Student: The target is a cystatin domain-containing protein: MMVGGWKIADIGACELPQKIAAGFKEAFNGMVGAKYIPVLYCGYQIVRGTNHAVICKLTQEGNNEMEHIAKVILSEDLDGKFQIIKIEIIL

The starting nanobody is: EVQLVESGGGLVQPGRSLTLSCAASGFTLSGASVGWYRQAPGKQRELVAAIIRDVTMYADSVKGRFTISRDNAKNSIYLQMNSLRPEDTALYYCARNDDGTIDIYEAVWGQGTQVTVSS

Folding the sequences together gives this model.
Amino acid sequence: MMVGGWKIADIGACELPQKIAAGFKEAFNGMVGAKYIPVLYCGYQIVRGTNHAVICKLTQEGNNEMEHIAKVILSEDLDGKFQIIKIEIIL
Amino acid sequence: EVQLVESGGGLVQPGRSLTLSCAASGFTLSGASVGWYRQAPGKQRELVAAIIRDVTMYADSVKGRFTISRDNAKNSIYLQMNSLRPEDTALYYCARNDDGTIDIYEAVWGQGTQVTVSS
Repeated sequence: MMVGGWKIADIGACELPQKIAAGFKEAFNGMVGAKYIPVLYCGYQIVRGTNHAVICKLTQEGNNEMEHIAKVILSEDLDGKFQIIKIEIIL
Repeated sequence: EVQLVESGGGLVQPGRSLTLSCAASGFTLSGASVGWYRQAPGKQRELVAAIIRDVTMYADSVKGRFTISRDNAKNSIYLQMNSLRPEDTALYYCARNDDGTIDIYEAVWGQGTQVTVSS
């Protein structure tokens, strides 16, 4: 019997700070082909602006078998604009 | 000796097509995360298309017009660009990251190939 791969639990968003939820949505608004569900805001790092760490569920559009948990780093610049600087699949 | 080299850019009229190529040397693209970015003058570099494991993603502005692909036998990635518009004018870069990661600061970058869409 072969051991199967890891499965993603049926999870949804936890409570996120409003700025982070909006910034995540802004950063991903221009990206399509995959669905991104922010699950947990983990923390931040002060740089010239602020980097934010968010755990999300990442799914290929139209294929629920292609699910992952990813760590996303969002950059918030001094003008408050959010951008994706890192996506790391952890599961 | 490790490098990515883009090619296939040029000046084209709106509505036409181009295929960009990105050849890797000194390392393999098989299993890697790969992407195409672009930067117009005075603007920030933006992600256009990427493959990270089994997930493919595109900027909304290019969905349905651009297609990223990989040919492991040729150690190359491609960007098929159809229905080109003047706003697609930019310097196009390919990028490579380790499997399962997209990270603009740790990527291996090419030097870029210019695409200009003008009548």

Tutor: All structures and effects here are model-based predictions, untested by experiment.

Student: Numbering sequentially along each chain, binder Tyr105 in CDR3 rests against target Ile85. Would Y105L leave binding unaffected?

Tutor: Yes, predicted binding is essentially unaffected. Leu105 makes no lasting target contact, so the ring's contribution seems small. The starting design remains the current lead.

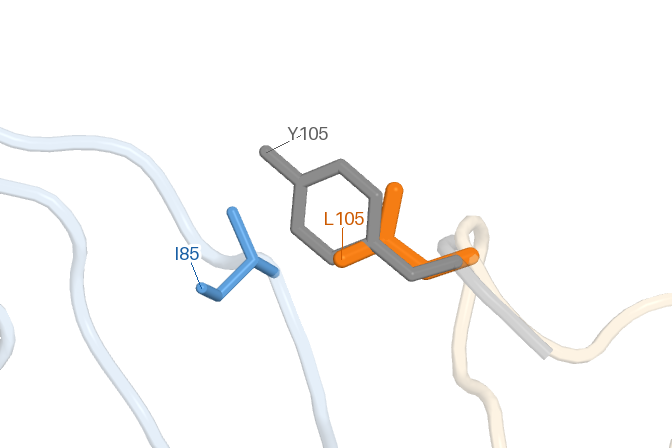
Y105L beside target Ile85, with the old side chain gray, the new one orange and the target blue. Only one of the repeated predictions is pictured each time, with dashes for its possible hydrogen bonds; the text follows the consensus of the predictions, so the two can differ.

Student: In CDR2, Thr56 has a backbone hydrogen bond to target Gln60, and Tyr58 pairs backbones with target Val32. Asp98 in CDR3 has no steady contact. Is T56I+Y58L+D98R likely to harm binding?

Tutor: No, it is predicted to help, and becomes the current lead. Both backbone bonds persist. Arg98 forms a salt bridge with target Glu88, though near the like-charged target Lys86, which now pairs with binder Glu106. The new charge pairs may explain the gain, but no edit is isolated.

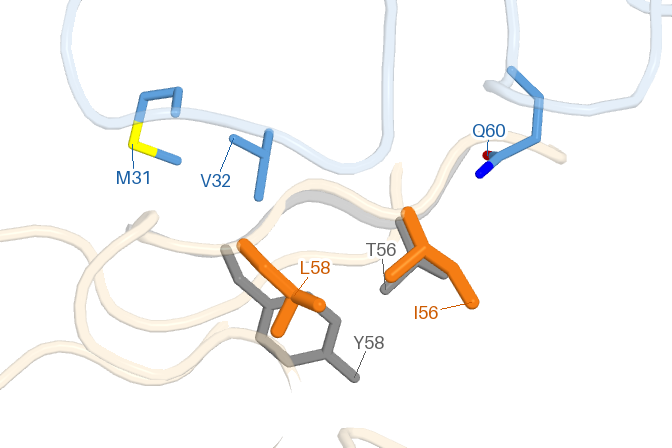
T56I+Y58L near target Met31, Val32 and Gln60.

Student: Thr101 in CDR3 only grazes target Lys86, Ile87 and Glu88. Before I order T101V, does it hurt binding?

Tutor: No, it is computed to be neutral. Val101 settles against target Glu88, apparently adding too little here, and the current lead stays.

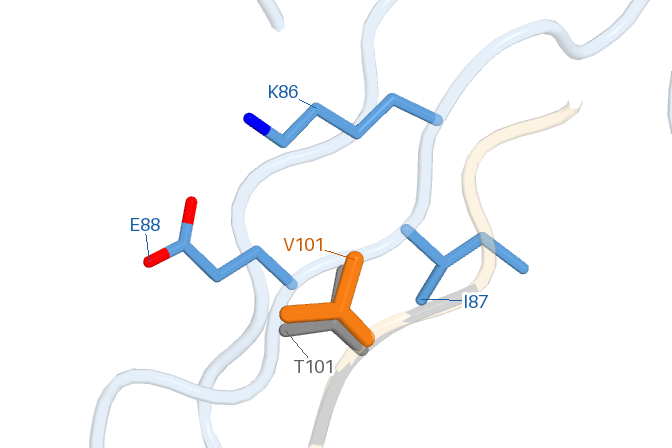
T101V beside target Lys86, Ile87 and Glu88.

Student: Ile102 in CDR3 lies against target Ile87, and their backbones hydrogen-bond. Would I102E leave binding unaffected?

Tutor: No, predicted binding drops sharply, so Ile102 stays. No reliable bound arrangement emerges. A charge beside hydrophobic target Ile87 plausibly costs too much to strip of water.

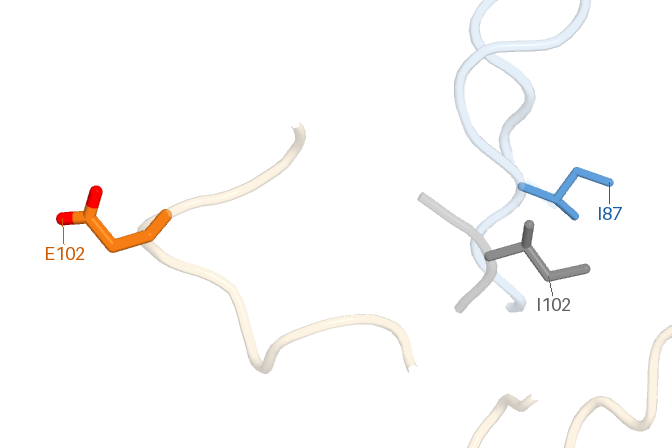
I102E laid onto the earlier design's pose, beside target Ile87.

Student: Asp54 in CDR2 touches target Met66 and His68, hydrogen-bonding to the latter. Is D54G likely to be harmful?

Tutor: No, likely neutral in the model, and it is not kept. Gly54 merely brushes target Gln60 and Met66. Binder Arg53 gains contact with target His68, perhaps compensating, while binder Tyr105 leaves target Ile85.

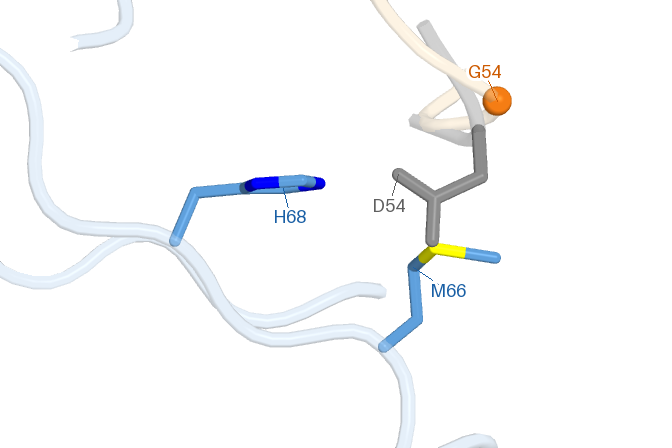
D54G near target Met66 and His68.

Student: Binder Leu58 pairs backbones with target Val32. Before I order L58I, does binding suffer?

Tutor: No, the prediction is essentially neutral, and Leu58 stays. Isoleucine makes the same bond, which presumably depends little on the side chain.

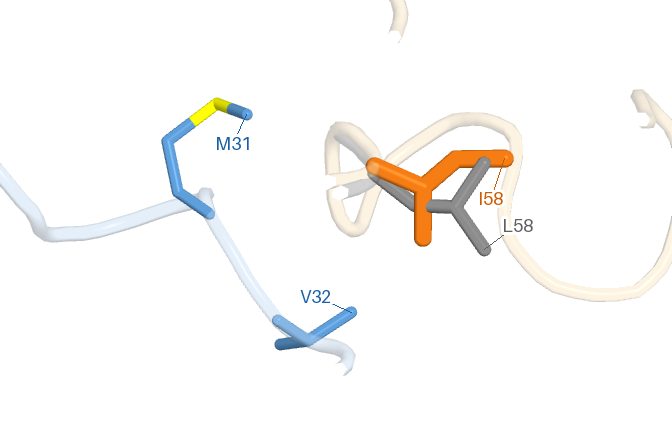
L58I near target Met31 and Val32.

Student: Met57 in CDR2 nestles against target Met31, Tyr36 and Ile87. Is it true that M57Q would leave binding unaffected?

Tutor: No, predicted binding rises, making this the current lead. Gln57 still touches target Met31 and hydrogen-bonds to target Tyr36, although binder Leu47 loses its contact with that methionine. An amide probably suits the tyrosine hydroxyl better than methionine does.

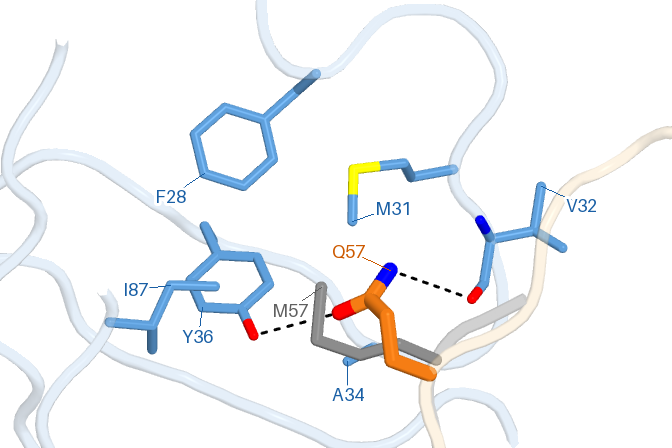
M57Q among target residues including Met31, Tyr36 and Ile87.

Student: Binder Asp54 still touches target Met66 and bonds to target His68. Is D54M likely to be harmful?

Tutor: No, it is expected to be neutral, and the current lead stands. Met54 keeps the contact with target Met66 without the hydrogen bond, suggesting again that this bond is dispensable.

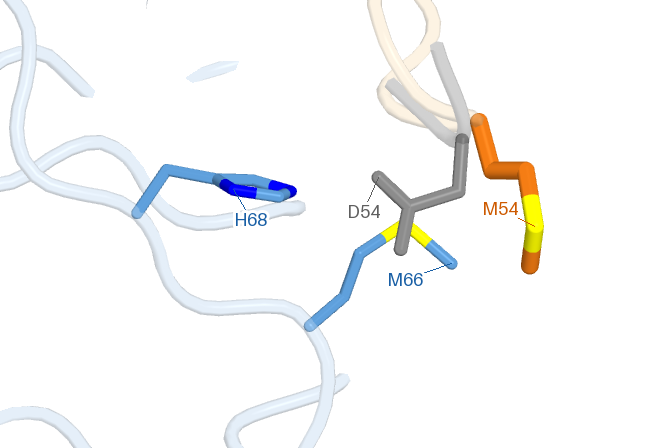
D54M beside target Met66 and His68.

Student: Before I order D54V, replacing that same aspartate beside target Met66 and His68, does it hurt?

Tutor: Yes, predicted binding suffers badly, so Asp54 stays. Val54 touches target Met66 just as methionine does, so contacts don't explain it. Valine's branching close to the backbone might strain the loop.

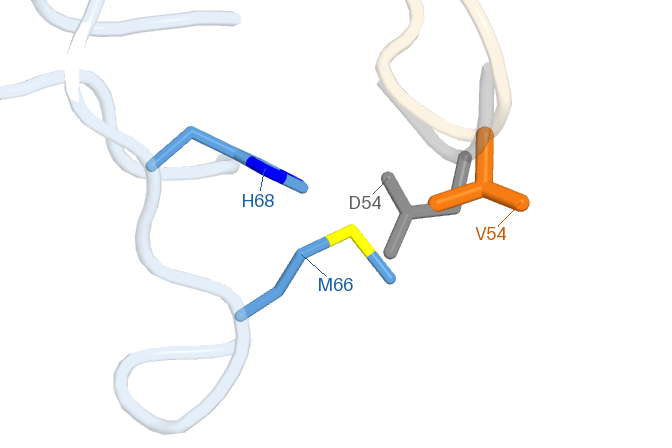
D54V beside target Met66 and His68.

Student: Binder Gln57 touches target Met31 and bonds to target Tyr36. In CDR3, Gly100 pairs backbones with target Ile89, and Ile104 skims target Ile85. Would Q57D+G100E+I104F leave binding unaffected?

Tutor: No, computed binding falls steeply, and the variant is dropped. Yet Asp57 and Glu100 retain those interactions, and Phe104 pairs backbones with target Ile85. The contacts offer no clear cause. Partly burying new charges or losing glycine's flexibility could be costly, but neither is isolated.

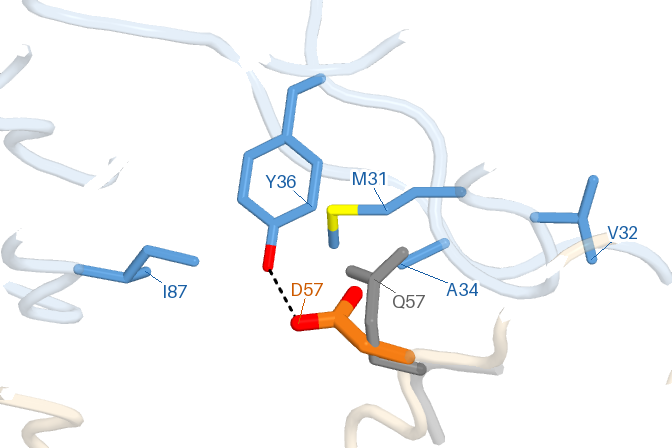
Q57D among target residues including Met31, Ala34 and Tyr36.

Student: Binder Ile102 holds its backbone bond to target Ile87. Is I102Y likely to be harmful?

Tutor: No, the prediction is neutral, and Ile102 stays. Tyr102 keeps the bond and lies against target Ile84, Lys86 and Ile87. There seems to be room for a large uncharged group, but no reward.

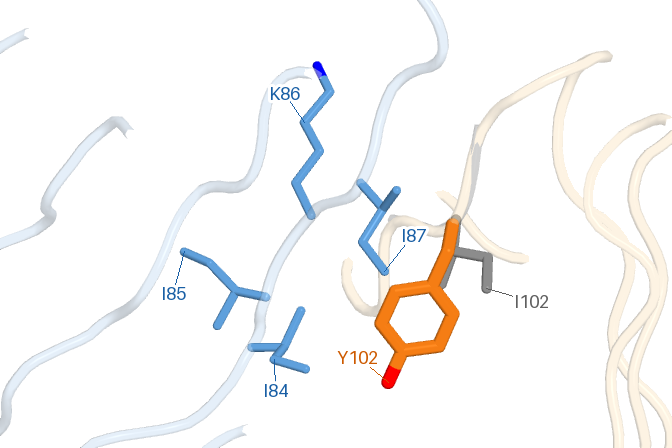
I102Y alongside target Ile84, Ile85, Lys86 and Ile87.

Student: In CDR2, Arg53 leans on target Ile89, Gln57 engages target Met31 and Tyr36, and Ala59 grazes target Gly30 and Val32. Before I order R53M+Q57W+A59I, does it hurt?

Tutor: Yes, predicted binding suffers greatly, and the current lead stands. No trustworthy complex emerges. The bulkier Trp57 and Ile59 might crowd the neighbouring backbone pairing, though no single edit can be blamed.

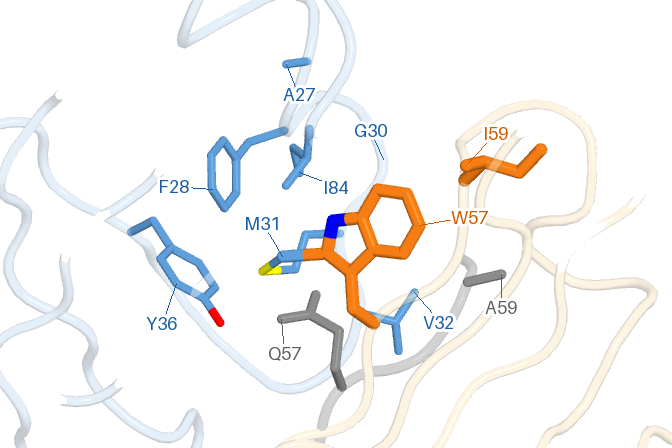
Q57W+A59I near target residues including Gly30, Met31, Val32 and Tyr36.

Student: In the current lead, Thr101 rests on target Lys86. Would T101V leave binding unaffected here?

Tutor: No, predicted binding rises, and this becomes the current lead. Val101 sits against target Glu88, perhaps suiting its hydrocarbon stem. That contact also appears when the edit is neutral, before M57Q, so contacts don't explain the difference.

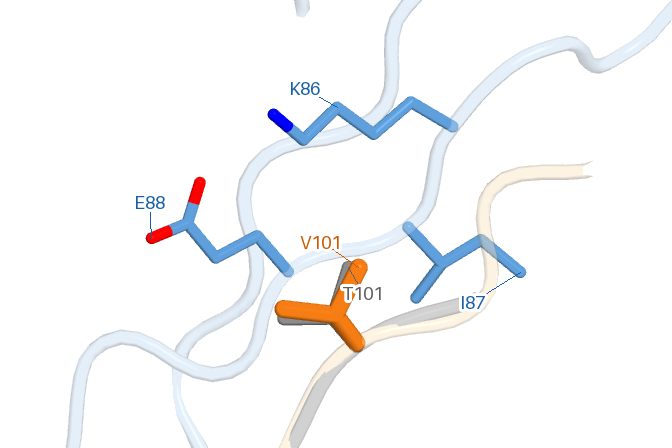
T101V next to target Lys86, Ile87 and Glu88.

Student: Binder Leu58 still pairs with target Val32. Is restoring tyrosine with L58Y likely to be harmful?

Tutor: No, likely neutral in the model, so Leu58 stays. The backbone bond survives, though binder Gln57 loses some packing against target Tyr36. This suggests Y58L contributes little to the earlier combined gain.

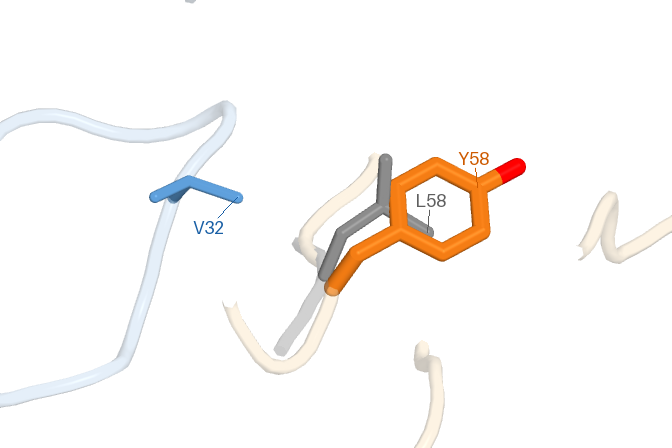
L58Y beside target Val32.

Student: Binder Ile56 and Leu58 have backbone bonds to target Gln60 and Val32. Between them, Gln57 touches target Met31, Ala34 and Tyr36, bonding to the tyrosine. Before I order I56T+Q57M+L58Y, does it hurt?

Tutor: Yes, predicted binding suffers, and the reversions are not kept. Both backbone bonds remain. Met57 touches target Met31, Tyr36 and Ile87 but lacks the hydrogen bond. Given the single edits at 57 and 58, losing glutamine is the likeliest cause, though I56T may contribute.

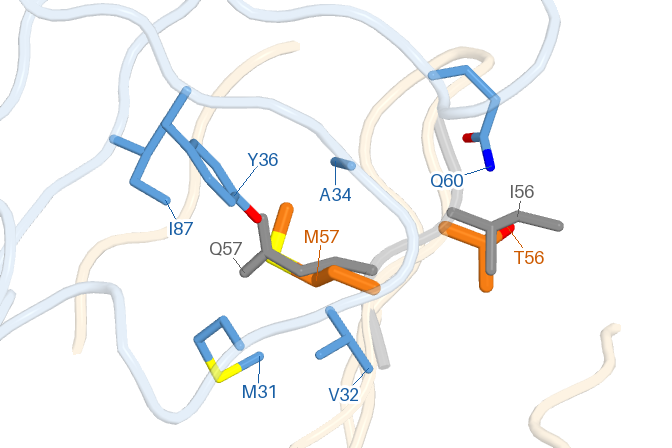
I56T+Q57M near target residues including Met31, Tyr36 and Gln60.

Student: Binder Ile102 pairs backbones with target Ile87. Would I102L leave binding unaffected?

Tutor: Yes, modelled binding is essentially unchanged, and Ile102 stays. Leu102 preserves the pairing, so a similar hydrophobic group seems sufficient. Elsewhere, binder Gln57 trades packing against target Ala34 and Tyr36 for a bond to target Val32's backbone.

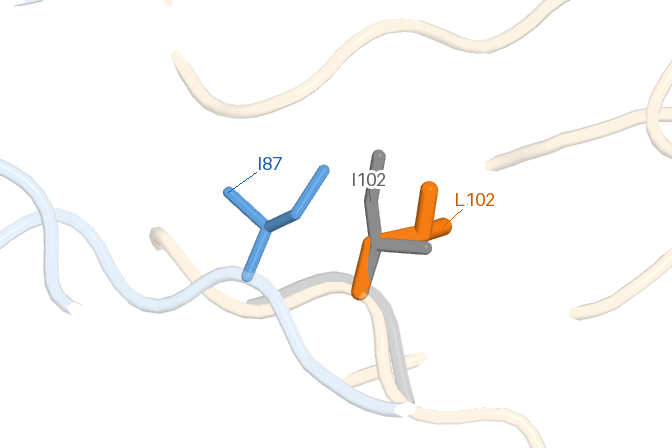
I102L beside target Ile87.

Student: Binder Arg53 touches target Ile89, Asp54 engages target Met66 and His68, and Asp103 in CDR3 forms a salt bridge with target Lys86. Is R53E+D54F+D103S likely to be harmful?

Tutor: Yes, it is predicted to be harmful, and is not kept. Glu53 bonds to target His68, Phe54 lies against target Ala34, Leu58 and Gln60, and Ser103 only brushes target Ile85 and Lys86. Binder Val55 loses target Leu58, and binder Ile56 loses its bond to target Gln60. A disturbed CDR2 and the missing salt bridge may outweigh gains such as binder Arg98 pairing with target Glu88, but the edits cannot be separated.

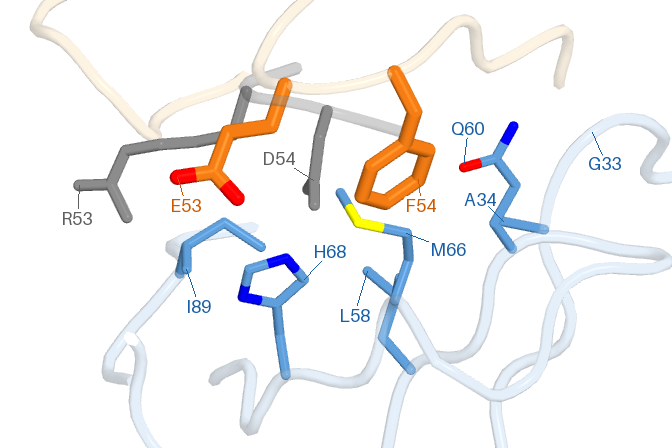
R53E+D54F among target residues including Leu58, Gln60, His68 and Ile89.

Student: Which design is best overall?

Tutor: The one carrying T56I+M57Q+Y58L+D98R+T101V. It is predicted to bind far better than the start, with moderate confidence in its interface: EVQLVESGGGLVQPGRSLTLSCAASGFTLSGASVGWYRQAPGKQRELVAAIIRDVIQLADSVKGRFTISRDNAKNSIYLQMNSLRPEDTALYYCARNRDGVIDIYEAVWGQGTQVTVSS

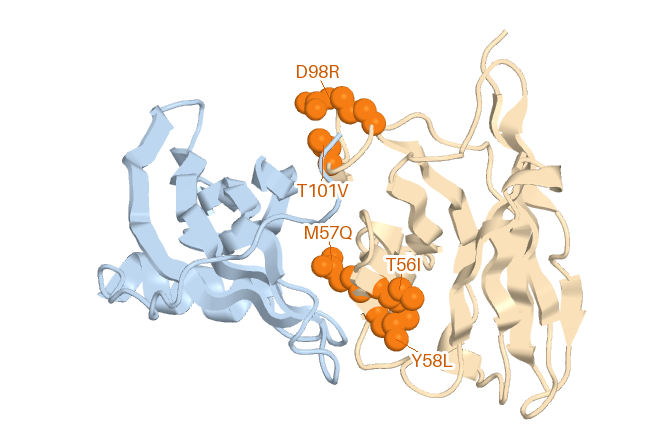
The final complex, with the target pale blue, the binder pale orange and side chains that differ from the start as orange spheres.

Student: What does this target want from a binder?

Tutor: The predictions favor backbone pairing along two stretches: binder 58 and 60 with target Val32 and Gly30, and binder 100 and 102 with target Ile89 and Ile87.

Around that pairing, they favor glutamine at binder 57, bonding to target Tyr36, and, with it present, valine at 101 against target Glu88. Binder Asp103 and Glu106 complement target Lys86. Binder Ile56 and Arg98 belong to a favorable combination, with their separate worth unknown. Binder 58 accepts leucine, isoleucine or tyrosine, as does 102, while 54 accepts aspartate, glycine or methionine.

They argue against glutamate at 102 and valine at 54. With less certainty about the individual culprits, they also disfavor combinations that put acids at 57 and 100, add bulk at 57 and 59, or remodel 53 and 54 while removing the acid at 103.